Student: How does a binder grip a surface that is mostly greasy but dotted with polar groups and arginines? The target is a membrane protein, the ECF transporter S component from an Acidobacteriaceae bacterium.

Its sequence is MEEKRPSFQPLAITLTVVAAVLRLIPHPPNFAPVGSVALFGGARLRGWQAFVVPVLAMLITDPILSRMAGFPAYSWTSLVIYSCFMINVALGRAFLRRSSNPGRIAAVALAGSLQFYLITNFFVWLGDASLYARTASGLIDCYIAALPFLGRTVLGDLFYSAALFGAYALLSRHAVRGNGRTAAA

The starting 89-residue minibinder is SELEEYQRLVEEDFKTMDKAAEDVVKPAADFAKAVANADSKGGAKKIEEAAEKLAKALLAMRNNEEAKKVRKELIDKFPINVPLHFGRQ

Predicted complex (target, then binder):
């Protein structure tokens, strides 16, 4: 039976915000903290903050990233992307709230990578007939063409989840110990 | 075809970014190891040092001219597909 995780919300909020800002720092394609930010926020933030803080961080950083890299912000594709982001928040909240198990974190991160891959590429196929025929073979071609993106997403989700959940575990442990100690030693 | 060109550019983007990222692999692994060993004496300092090395490696990757050129061509040619596939930026 896992112990109830420490209620150290200032650290969890700080890590969520810092990780969201890290998406603005150069990184390999899809090797980004975004999926992990959602998982971590869902897993470690309490109540309504689990949804609001990561979403607000994305809403603020999206226009900055759009201007830096030329990706459109706040288009119909954004609705798809934000839906997948919210699914990751829900996954973190449902499966990781009471766990620091690295295997469980990795499995849930993989699930988040897979749902993103499945949902976004369905909408690629649906939304751009010039690249993929509106047939079953066109849909299959779309998913096959997107497999390299899935690979990068998985690696990024695993790396940043290890960093976020690991940093939280370390820093919350030191903060709790410091808070409960006097200068007696 | 247009699909073949897209697939070619994505493959080239991944190859050039993998080459550009070669020096990130060890700092990233060292950072993960430092976090895993946070209990050890000086653990917080080791995490800070590993994070600094990782950040430096990431900035060097950003400055890779070949990778930047390929990425720009990909975005310029496929402005609809790239947001959905690269939506985890």
């Amino acid at each position: 039976m896992e112990e109830k995780r420490p209620s150290f919300q200032p650290l969890a909020i700080t890590l969520t915000v810092v990780a969201a800002v890290l998406r603005l720092i150069p990184h390999p394609p899809n090797f980004a903290p975004v999926g992990s930010v959602a998982l971590f926020g869902g897993a470690r933030l309490r109540g309504w903050q689990a949804f609001v803080v990561p979403v607000l961080a994305m809403l603020i950083t999206d226009p900055i990233l759009s201007r830096m890299a030329g990706f459109p912000a706040y288009s119909w594709t954004s609705l798809v992307i934000y839906s997948c982001f919210m699914i990751n928040v829900a996954l973190g909240r449902a499966f990781l709230r009471r766990s620091s198990n690295p295997g469980r974190i990795a499995a849930v991160a993989l699930a988040g990578s897979l749902q993103f891959y499945l949902i976004t590429n369905f909408f690629v196929w649906l939304g751009d007939a010039s690249l993929y025929a509106r047939t079953a073979s066109g849909l299959i071609d779309c998913y096959i063409a997107a497999l390299p993106f899935l690979g990068r997403t998985v690696l990024g989700d695993l790396f940043y989840s290890a960093a976020l959940f690991g940093a939280y575990a370390l820093l919350s442990r030191h903060a709790v110990r410091g808070n409960g100690r006097t200068a007696a030693a | 075809s247009e699909l073949e060109e897209y697939q070619r550019l994505v493959e080239e983007d991944f190859k050039t970014m993998d080459k550009a990222a070669e020096d990130v692999v060890k700092p990233a692994a060292d950072f993960a190891k430092a976090v895993a060993n946070a209990d050890s004496k000086g653990g917080a300092k080791k995490i800070e040092e590993a994070a600094e090395k990782l950040a430096k490696a990431l900035l060097a990757m950003r400055n890779n001219e070949e990778a930047k050129k390929v990425r720009k061509e990909l975005i310029d040619k496929f402005p609809i597909n790239v947001p959905l596939h690269f939506g985890r930026q």

Tutor: It has to cover nonpolar surface while finding partners for the polar groups it buries. Every structure here is computed, and every effect on binding is a model's judgment of the interface, with nothing measured. Each variant is made from, and compared with, the best design so far, the template.

Student: Is Arg88Gln a favourable change for binding?

Tutor: Yes, it is predicted to be highly favourable. In the binder's terminal loop, both side chains lie against the target's Phe116 and Thr153. Glutamine is shorter and uncharged, so it may be less costly to bury there. Binder Ile80 also picks up contacts with target Trp76 and Gly127. This variant becomes the template.

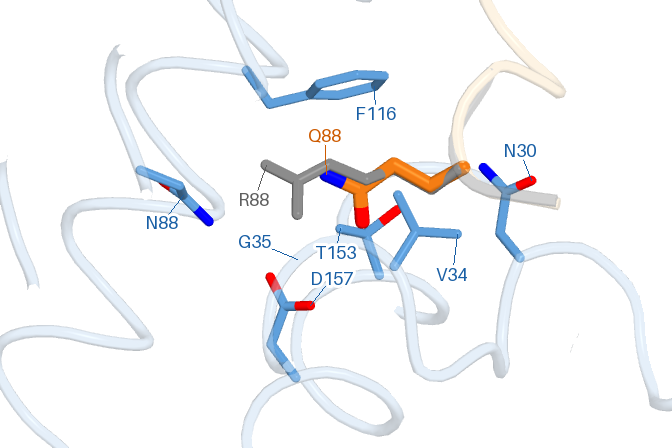
Arg88Gln near target Phe116 and Thr153, with the old side chain gray, the new one orange and target residues blue. In every panel, a dashed line is a polar contact in that particular model; some don't hold up in repeat predictions, and the text doesn't count them.

Student: Say we put in Asp18Gln. Gain, loss or no real change?

Tutor: A large predicted loss. Asp18, in the binder's first helix, forms a salt bridge with the target's Arg152. With glutamine, the model cannot place the binder reliably. An amide can hydrogen-bond but cannot balance arginine's charge, which is probably what is missing.

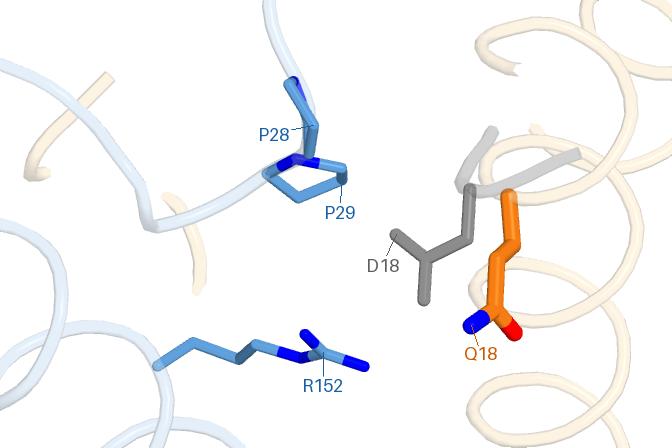
Asp18Gln with target Pro28, Pro29 and Arg152.

Student: Does Gln89Met raise affinity?

Tutor: No, computed affinity falls sharply. The binder's last residue has both a backbone and a side-chain hydrogen bond to target His27. Methionine keeps the contact with target Phe71 but leaves His27, and its backbone bond moves to target Arg23. This spot seems to prefer an amide to a greasy chain.

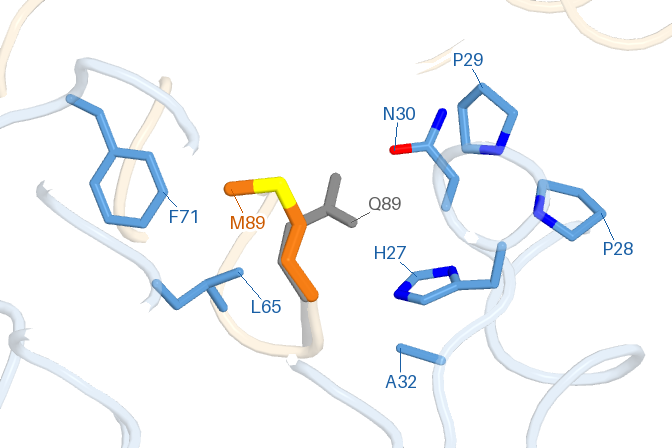
Gln89Met with target His27, Asn30 and Phe71.

Student: Should I expect Asp18Ser with Asn81Asp to leave binding intact, or change it?

Tutor: Expect a change, much for the worse. The binder gives up the charge that pairs with target Arg152, and its Asn81, in the fourth helix, turns acidic where it hydrogen-bonds to target Tyr132. No dependable complex emerges. Losing the salt bridge could be enough, as Asp18Gln suggests, but Asn81Asp may contribute.

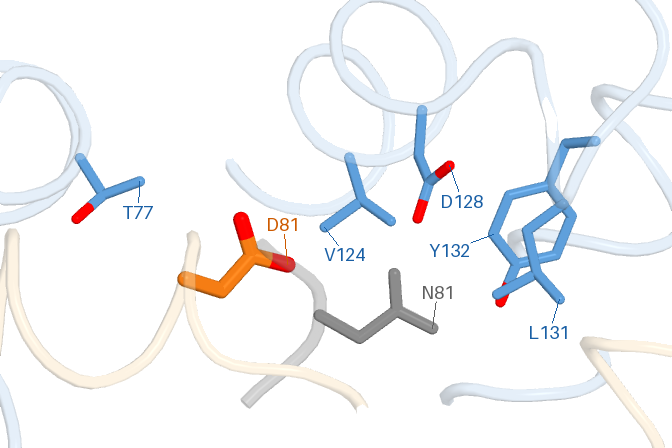
Asn81Asp, laid onto the template's pose, near target Asp128, Leu131 and Tyr132.

Student: Is the variant with Leu3Asp and Leu58Val predicted to bind more strongly?

Tutor: No, it appears to bind far more weakly. In the template, first-helix Leu3 rests on the target's Tyr132, and second-helix Leu58 on the target's Ile25 and Pro26. One edit puts a charge at a nonpolar contact and the other shortens a side chain's reach. Either could explain why the variant's placement is uncertain.

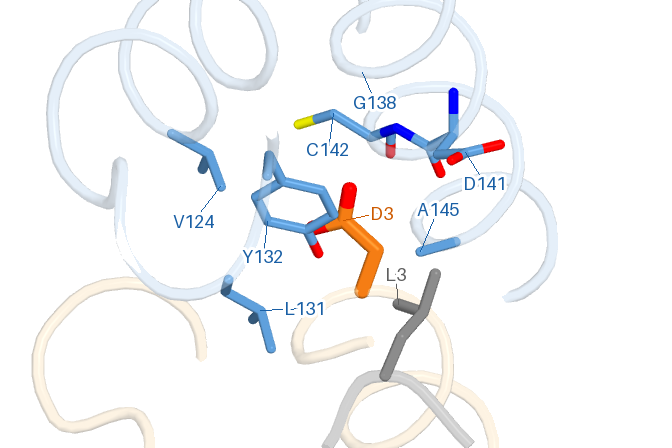
Leu3Asp, laid onto the template's pose, near target Leu131, Tyr132 and Asp141.

Student: Choose a label for Arg62His with His85Gln: beneficial, detrimental or neutral.

Tutor: Beneficial, by prediction. In the binder's second helix, His62 still touches target Pro26 but drops arginine's hydrogen bond to the backbone of target Leu24. In the fourth helix, Gln85 keeps the backbone bond to target Asn30, the hydrogen bond to Asn121 and the contact with Phe149, while trading Ala146 for Val124. A flexible amide may fit this partly polar spot better, though the credit can't be divided. Both edits enter the template.

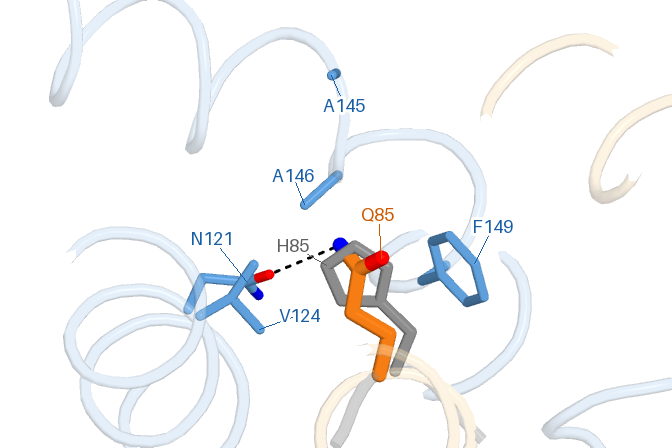
His85Gln with target Asn121, Val124, Ala146 and Phe149.

Student: Would Phe14Gln be favourable?

Tutor: No, the prediction is strongly unfavourable. From the binder's first helix, the ring sits among the target's Pro29, Pro148, Phe149 and Arg152. Glutamine presumably cannot replace that broad nonpolar face, and the model no longer settles on a binding arrangement.

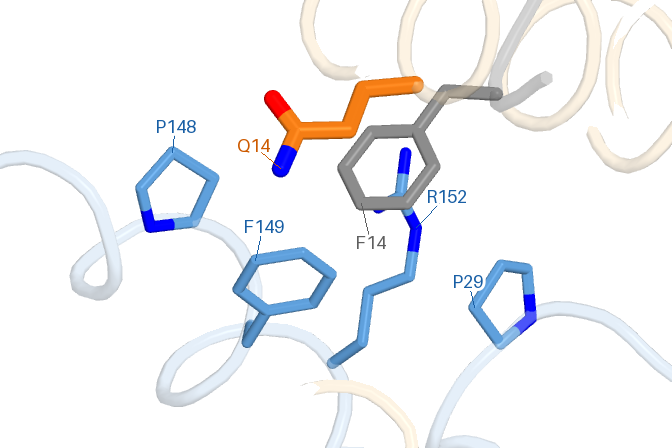
Phe14Gln with target Pro29, Pro148, Phe149 and Arg152.

Student: Suppose we combine Ala21Leu and Phe86Tyr. Gain, loss or no real change?

Tutor: A predicted loss. The binder's first-helix Ala21 only grazes target Pro28, whereas leucine presses against it. In the fourth helix, Tyr86 keeps phenylalanine's contacts with target Phe71 and Phe149 and adds Pro29. The added contacts don't explain the decline; crowding or a poorly partnered hydroxyl might.

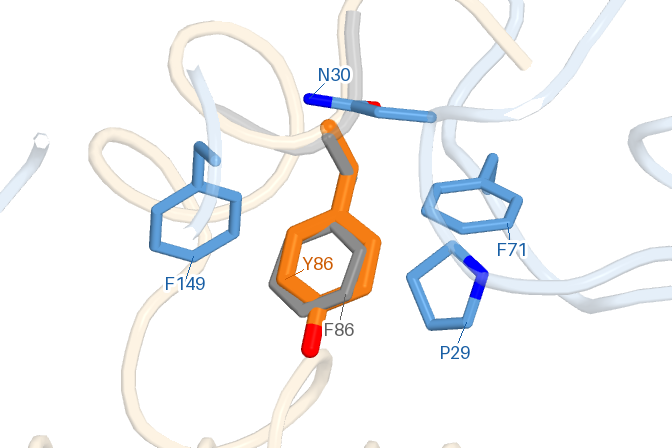
Phe86Tyr with target Pro29, Phe71 and Phe149.

Student: Do Arg71Gln and Asn81Phe together improve affinity?

Tutor: No, modelled affinity drops a long way. In the binder's third helix, Arg71 lies against the target's Phe71, while glutamine finds no lasting partner. Binder Phe81 makes fuller contact than asparagine with target Val124 and Leu131, and reaches Asp128. However, binder Gln85 loses its backbone bond to target Asn30, so the pair may shift the fourth helix out of position.

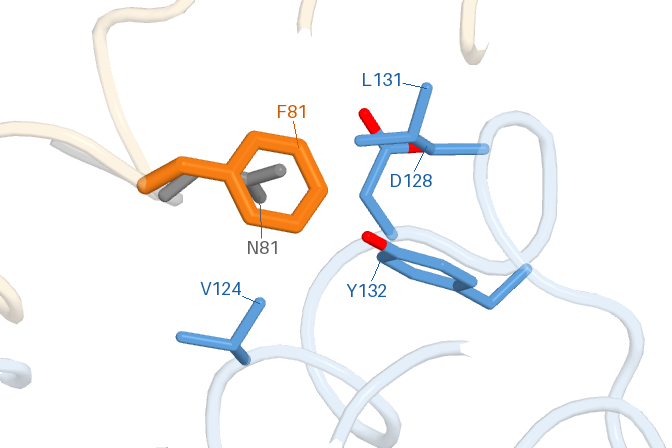
Asn81Phe with target Val124, Asp128 and Leu131.

Student: Should Ala21Lys leave binding as it is?

Tutor: It is expected to make binding much worse. Lysine reaches the target's Pro28, which alanine only brushes, and binder Phe86 comes away from target Phe71. Bulk may disturb the fit, as it may with leucine, and proline offers nothing to offset a charge.

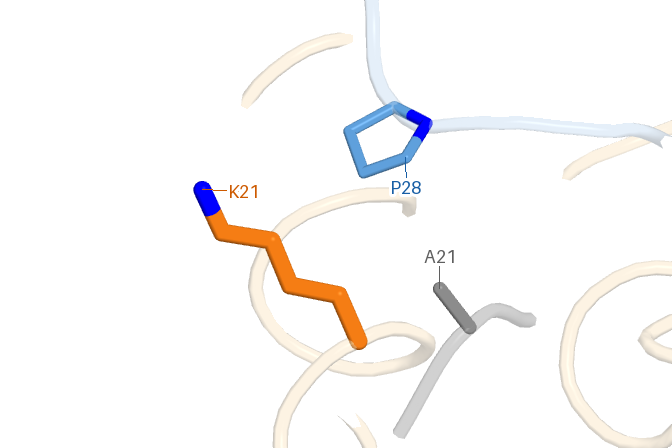
Ala21Lys beside target Pro28.

Student: Is Tyr6Lys with Gln89Leu predicted to bind more strongly?

Tutor: No, far more weakly. The binder's first-helix Tyr6 skims target Phe149. Its Gln89 now touches target His27 and Phe71, hydrogen-bonds to the backbone of Asn30, and bonds through its own backbone to Arg23. The variant has no trustworthy pose to compare. Leucine lacks the amide, as methionine does, but the new lysine could also be responsible.

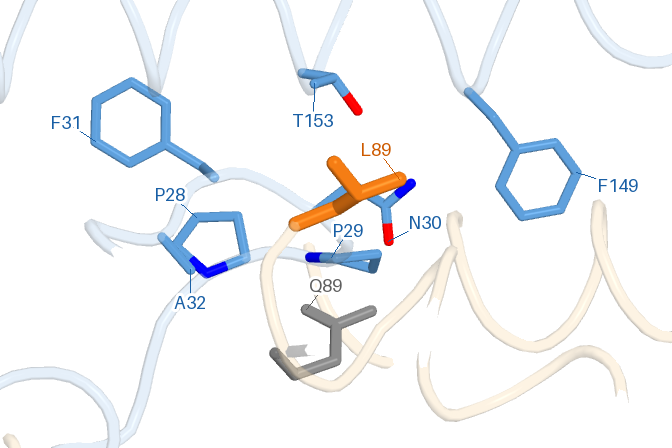
Gln89Leu, laid onto the template's pose, near target Pro29, Asn30 and Ala32.

Student: Which label fits Arg71Phe with Gln88Asp?

Tutor: Predicted detrimental, and severely so. Binder Arg71 loses its charge where it meets the target's Phe71. Binder Gln88, lightly touching target Ala32, Val34 and Phe116, becomes an acid. The model cannot position this variant with confidence. Burying a carboxylate among those nonpolar groups is a plausible cost, although neither edit is tested alone.

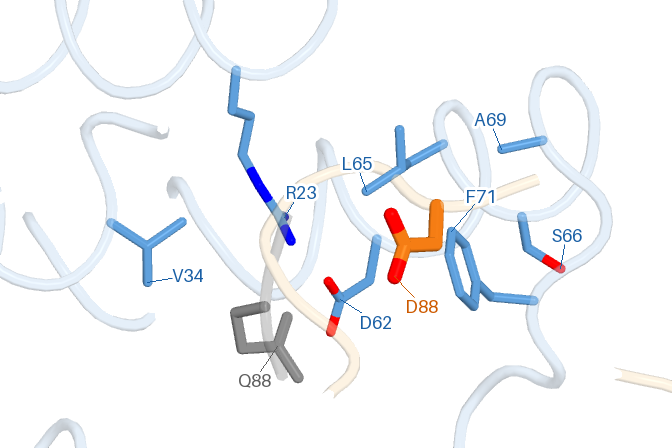
Gln88Asp, laid onto the template's pose, near target Arg23, Val34 and Asp62.

Student: Is Leu58Phe a favourable change?

Tutor: No, it is computed to be unfavourable. The binder's leucine leans on target Ile25, but the larger ring holds no consistent contact, even as binder Met61 gains one with target Pro28. Shape seems to matter here as well as greasiness.

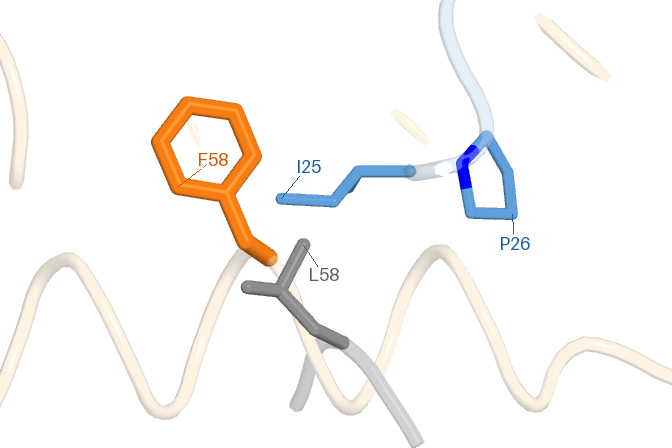
Leu58Phe near target Ile25 and Pro26.

Student: And Phe78Pro: gain, loss or no real change?

Tutor: A large loss is predicted. Phe78, in the loop before the binder's fourth helix, covers target Leu131. Proline removes the ring and restricts the backbone leading into that helix. Either effect might be why no convincing complex forms in the model.

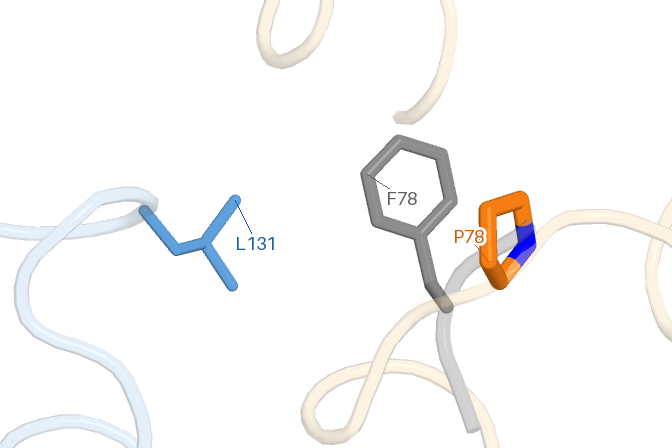
Phe78Pro beside target Leu131.

Student: Does Pro83Ser with Gln88Asn raise affinity?

Tutor: Yes, predicted affinity improves. In the binder's fourth helix, Ser83 keeps proline's contact with target Thr77 and lets go of Pro72. Where binder Gln88 makes only glancing contacts, asparagine nestles against target Asn30 and Phe116 and hydrogen-bonds to Thr153. The shorter amide may fit more neatly, or serine may relax the helix. Both edits join the template.

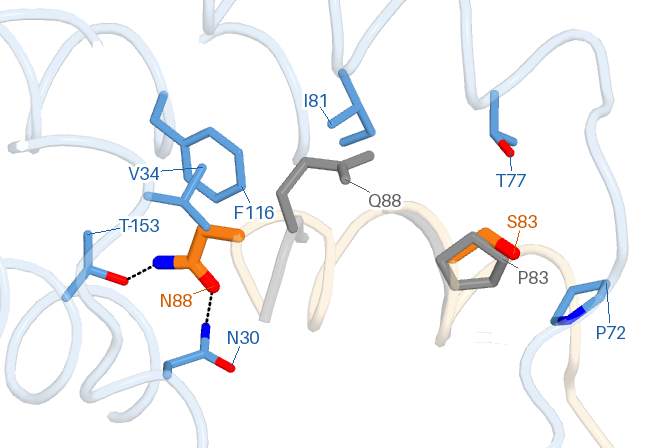
Gln88Asn and Pro83Ser with target Asn30, Pro72, Thr77, Phe116 and Thr153.

Student: Should I expect Glu2Lys with Asp13Tyr to change binding?

Tutor: Yes, for the worse, according to the model. Both are in the binder's first helix. Glu2 lies against target Leu131, while lysine only grazes it and Ser130. Tyr13 meets target Pro29 more fully than aspartate does. Binder Tyr6 also leaves target Leu131, but contacts are gained elsewhere, so no clear cause stands out.

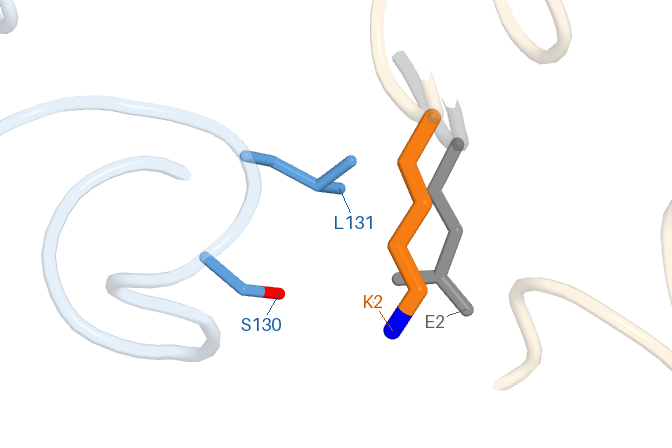
Glu2Lys near target Ser130 and Leu131.

Student: Is the Ala21Trp variant predicted to bind more strongly?

Tutor: No, it appears to bind more weakly. Tryptophan spreads across the target's Pro26, His27 and Pro28, far beyond alanine's light touch, while binder Asn88 loses contact with target Phe116. Like leucine and lysine, it adds contact here in a variant that fares worse, suggesting that bulk interferes with how the rest of the binder sits.

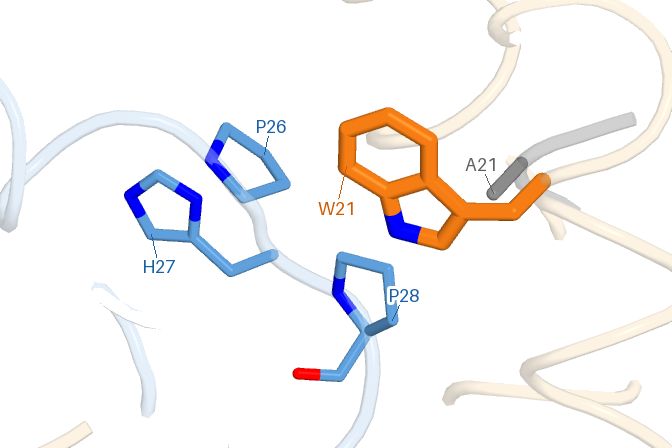
Ala21Trp with target Pro26, His27 and Pro28.

Student: What label would you give Glu2Lys with Asn88Gln?

Tutor: Neutral, as predicted. Binder Lys2 again loosens the contact with target Leu131. Binder Gln88 keeps target Phe116 and gains Val34, but loses Asn30 and the hydrogen bond to Thr153. Unless the edits offset each other, that bond is dispensable, and Asp13Tyr becomes the likelier source of the earlier decline. The template stays.

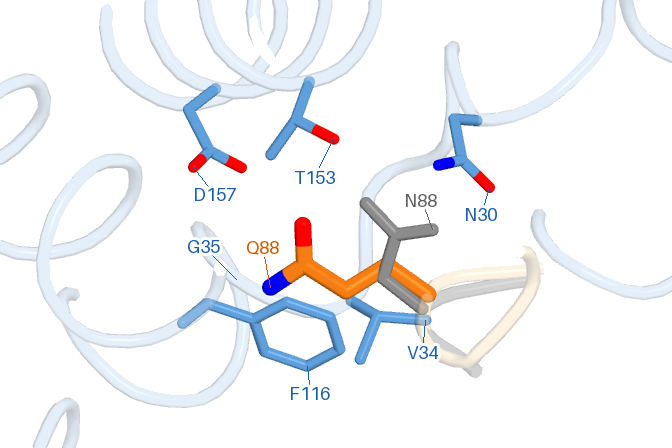
Asn88Gln with target Asn30, Val34, Phe116 and Thr153.

Student: Which design comes out best?

Tutor: The one carrying Arg62His, Pro83Ser, His85Gln and Arg88Asn. It is predicted to bind far better than the start, with a confidently modelled interface.

Its sequence is SELEEYQRLVEEDFKTMDKAAEDVVKPAADFAKAVANADSKGGAKKIEEAAEKLAKALLAMHNNEEAKKVRKELIDKFPINVSLQFGNQ

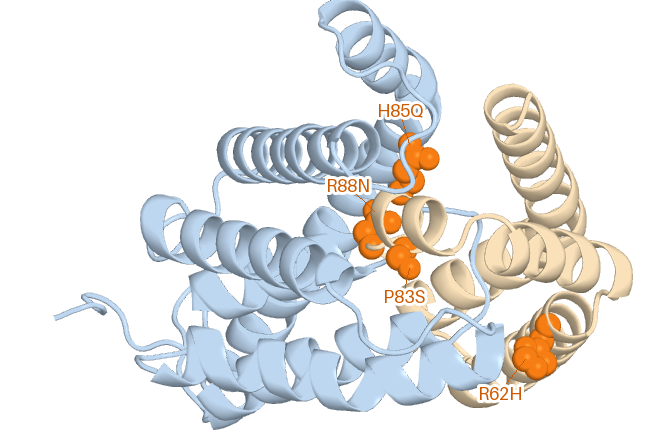
The final complex, with the target pale blue, the binder pale orange and side chains that differ from the start as orange spheres.

Student: So what does this target want from a binder?

Tutor: The predictions favor an aspartate at binder position 18 to pair with target Arg152, and well-fitted nonpolar side chains: Phe14 against target Pro29 and Phe149, Leu58 against Ile25, and Phe78 against Leu131. Binder Leu84 also covers target Val80, Phe123 and Val124, though no variant tests it, and binder Phe86 spans target Phe71 and Phe149.

Near the binder's C-terminus, they favor neutral amides: asparagine or glutamine at 88 beside target Phe116, glutamine at 89, and possibly glutamine at 85, bonding to target Asn121. That last edit, like His62 and Ser83, is supported only as part of a pair.

They argue against a charge at binder position 88, a greasy side chain at 89, a neutral one at 18, proline at 78 and the larger replacements for Ala21. On this surface, extra contact alone is a poor guide to predicted binding.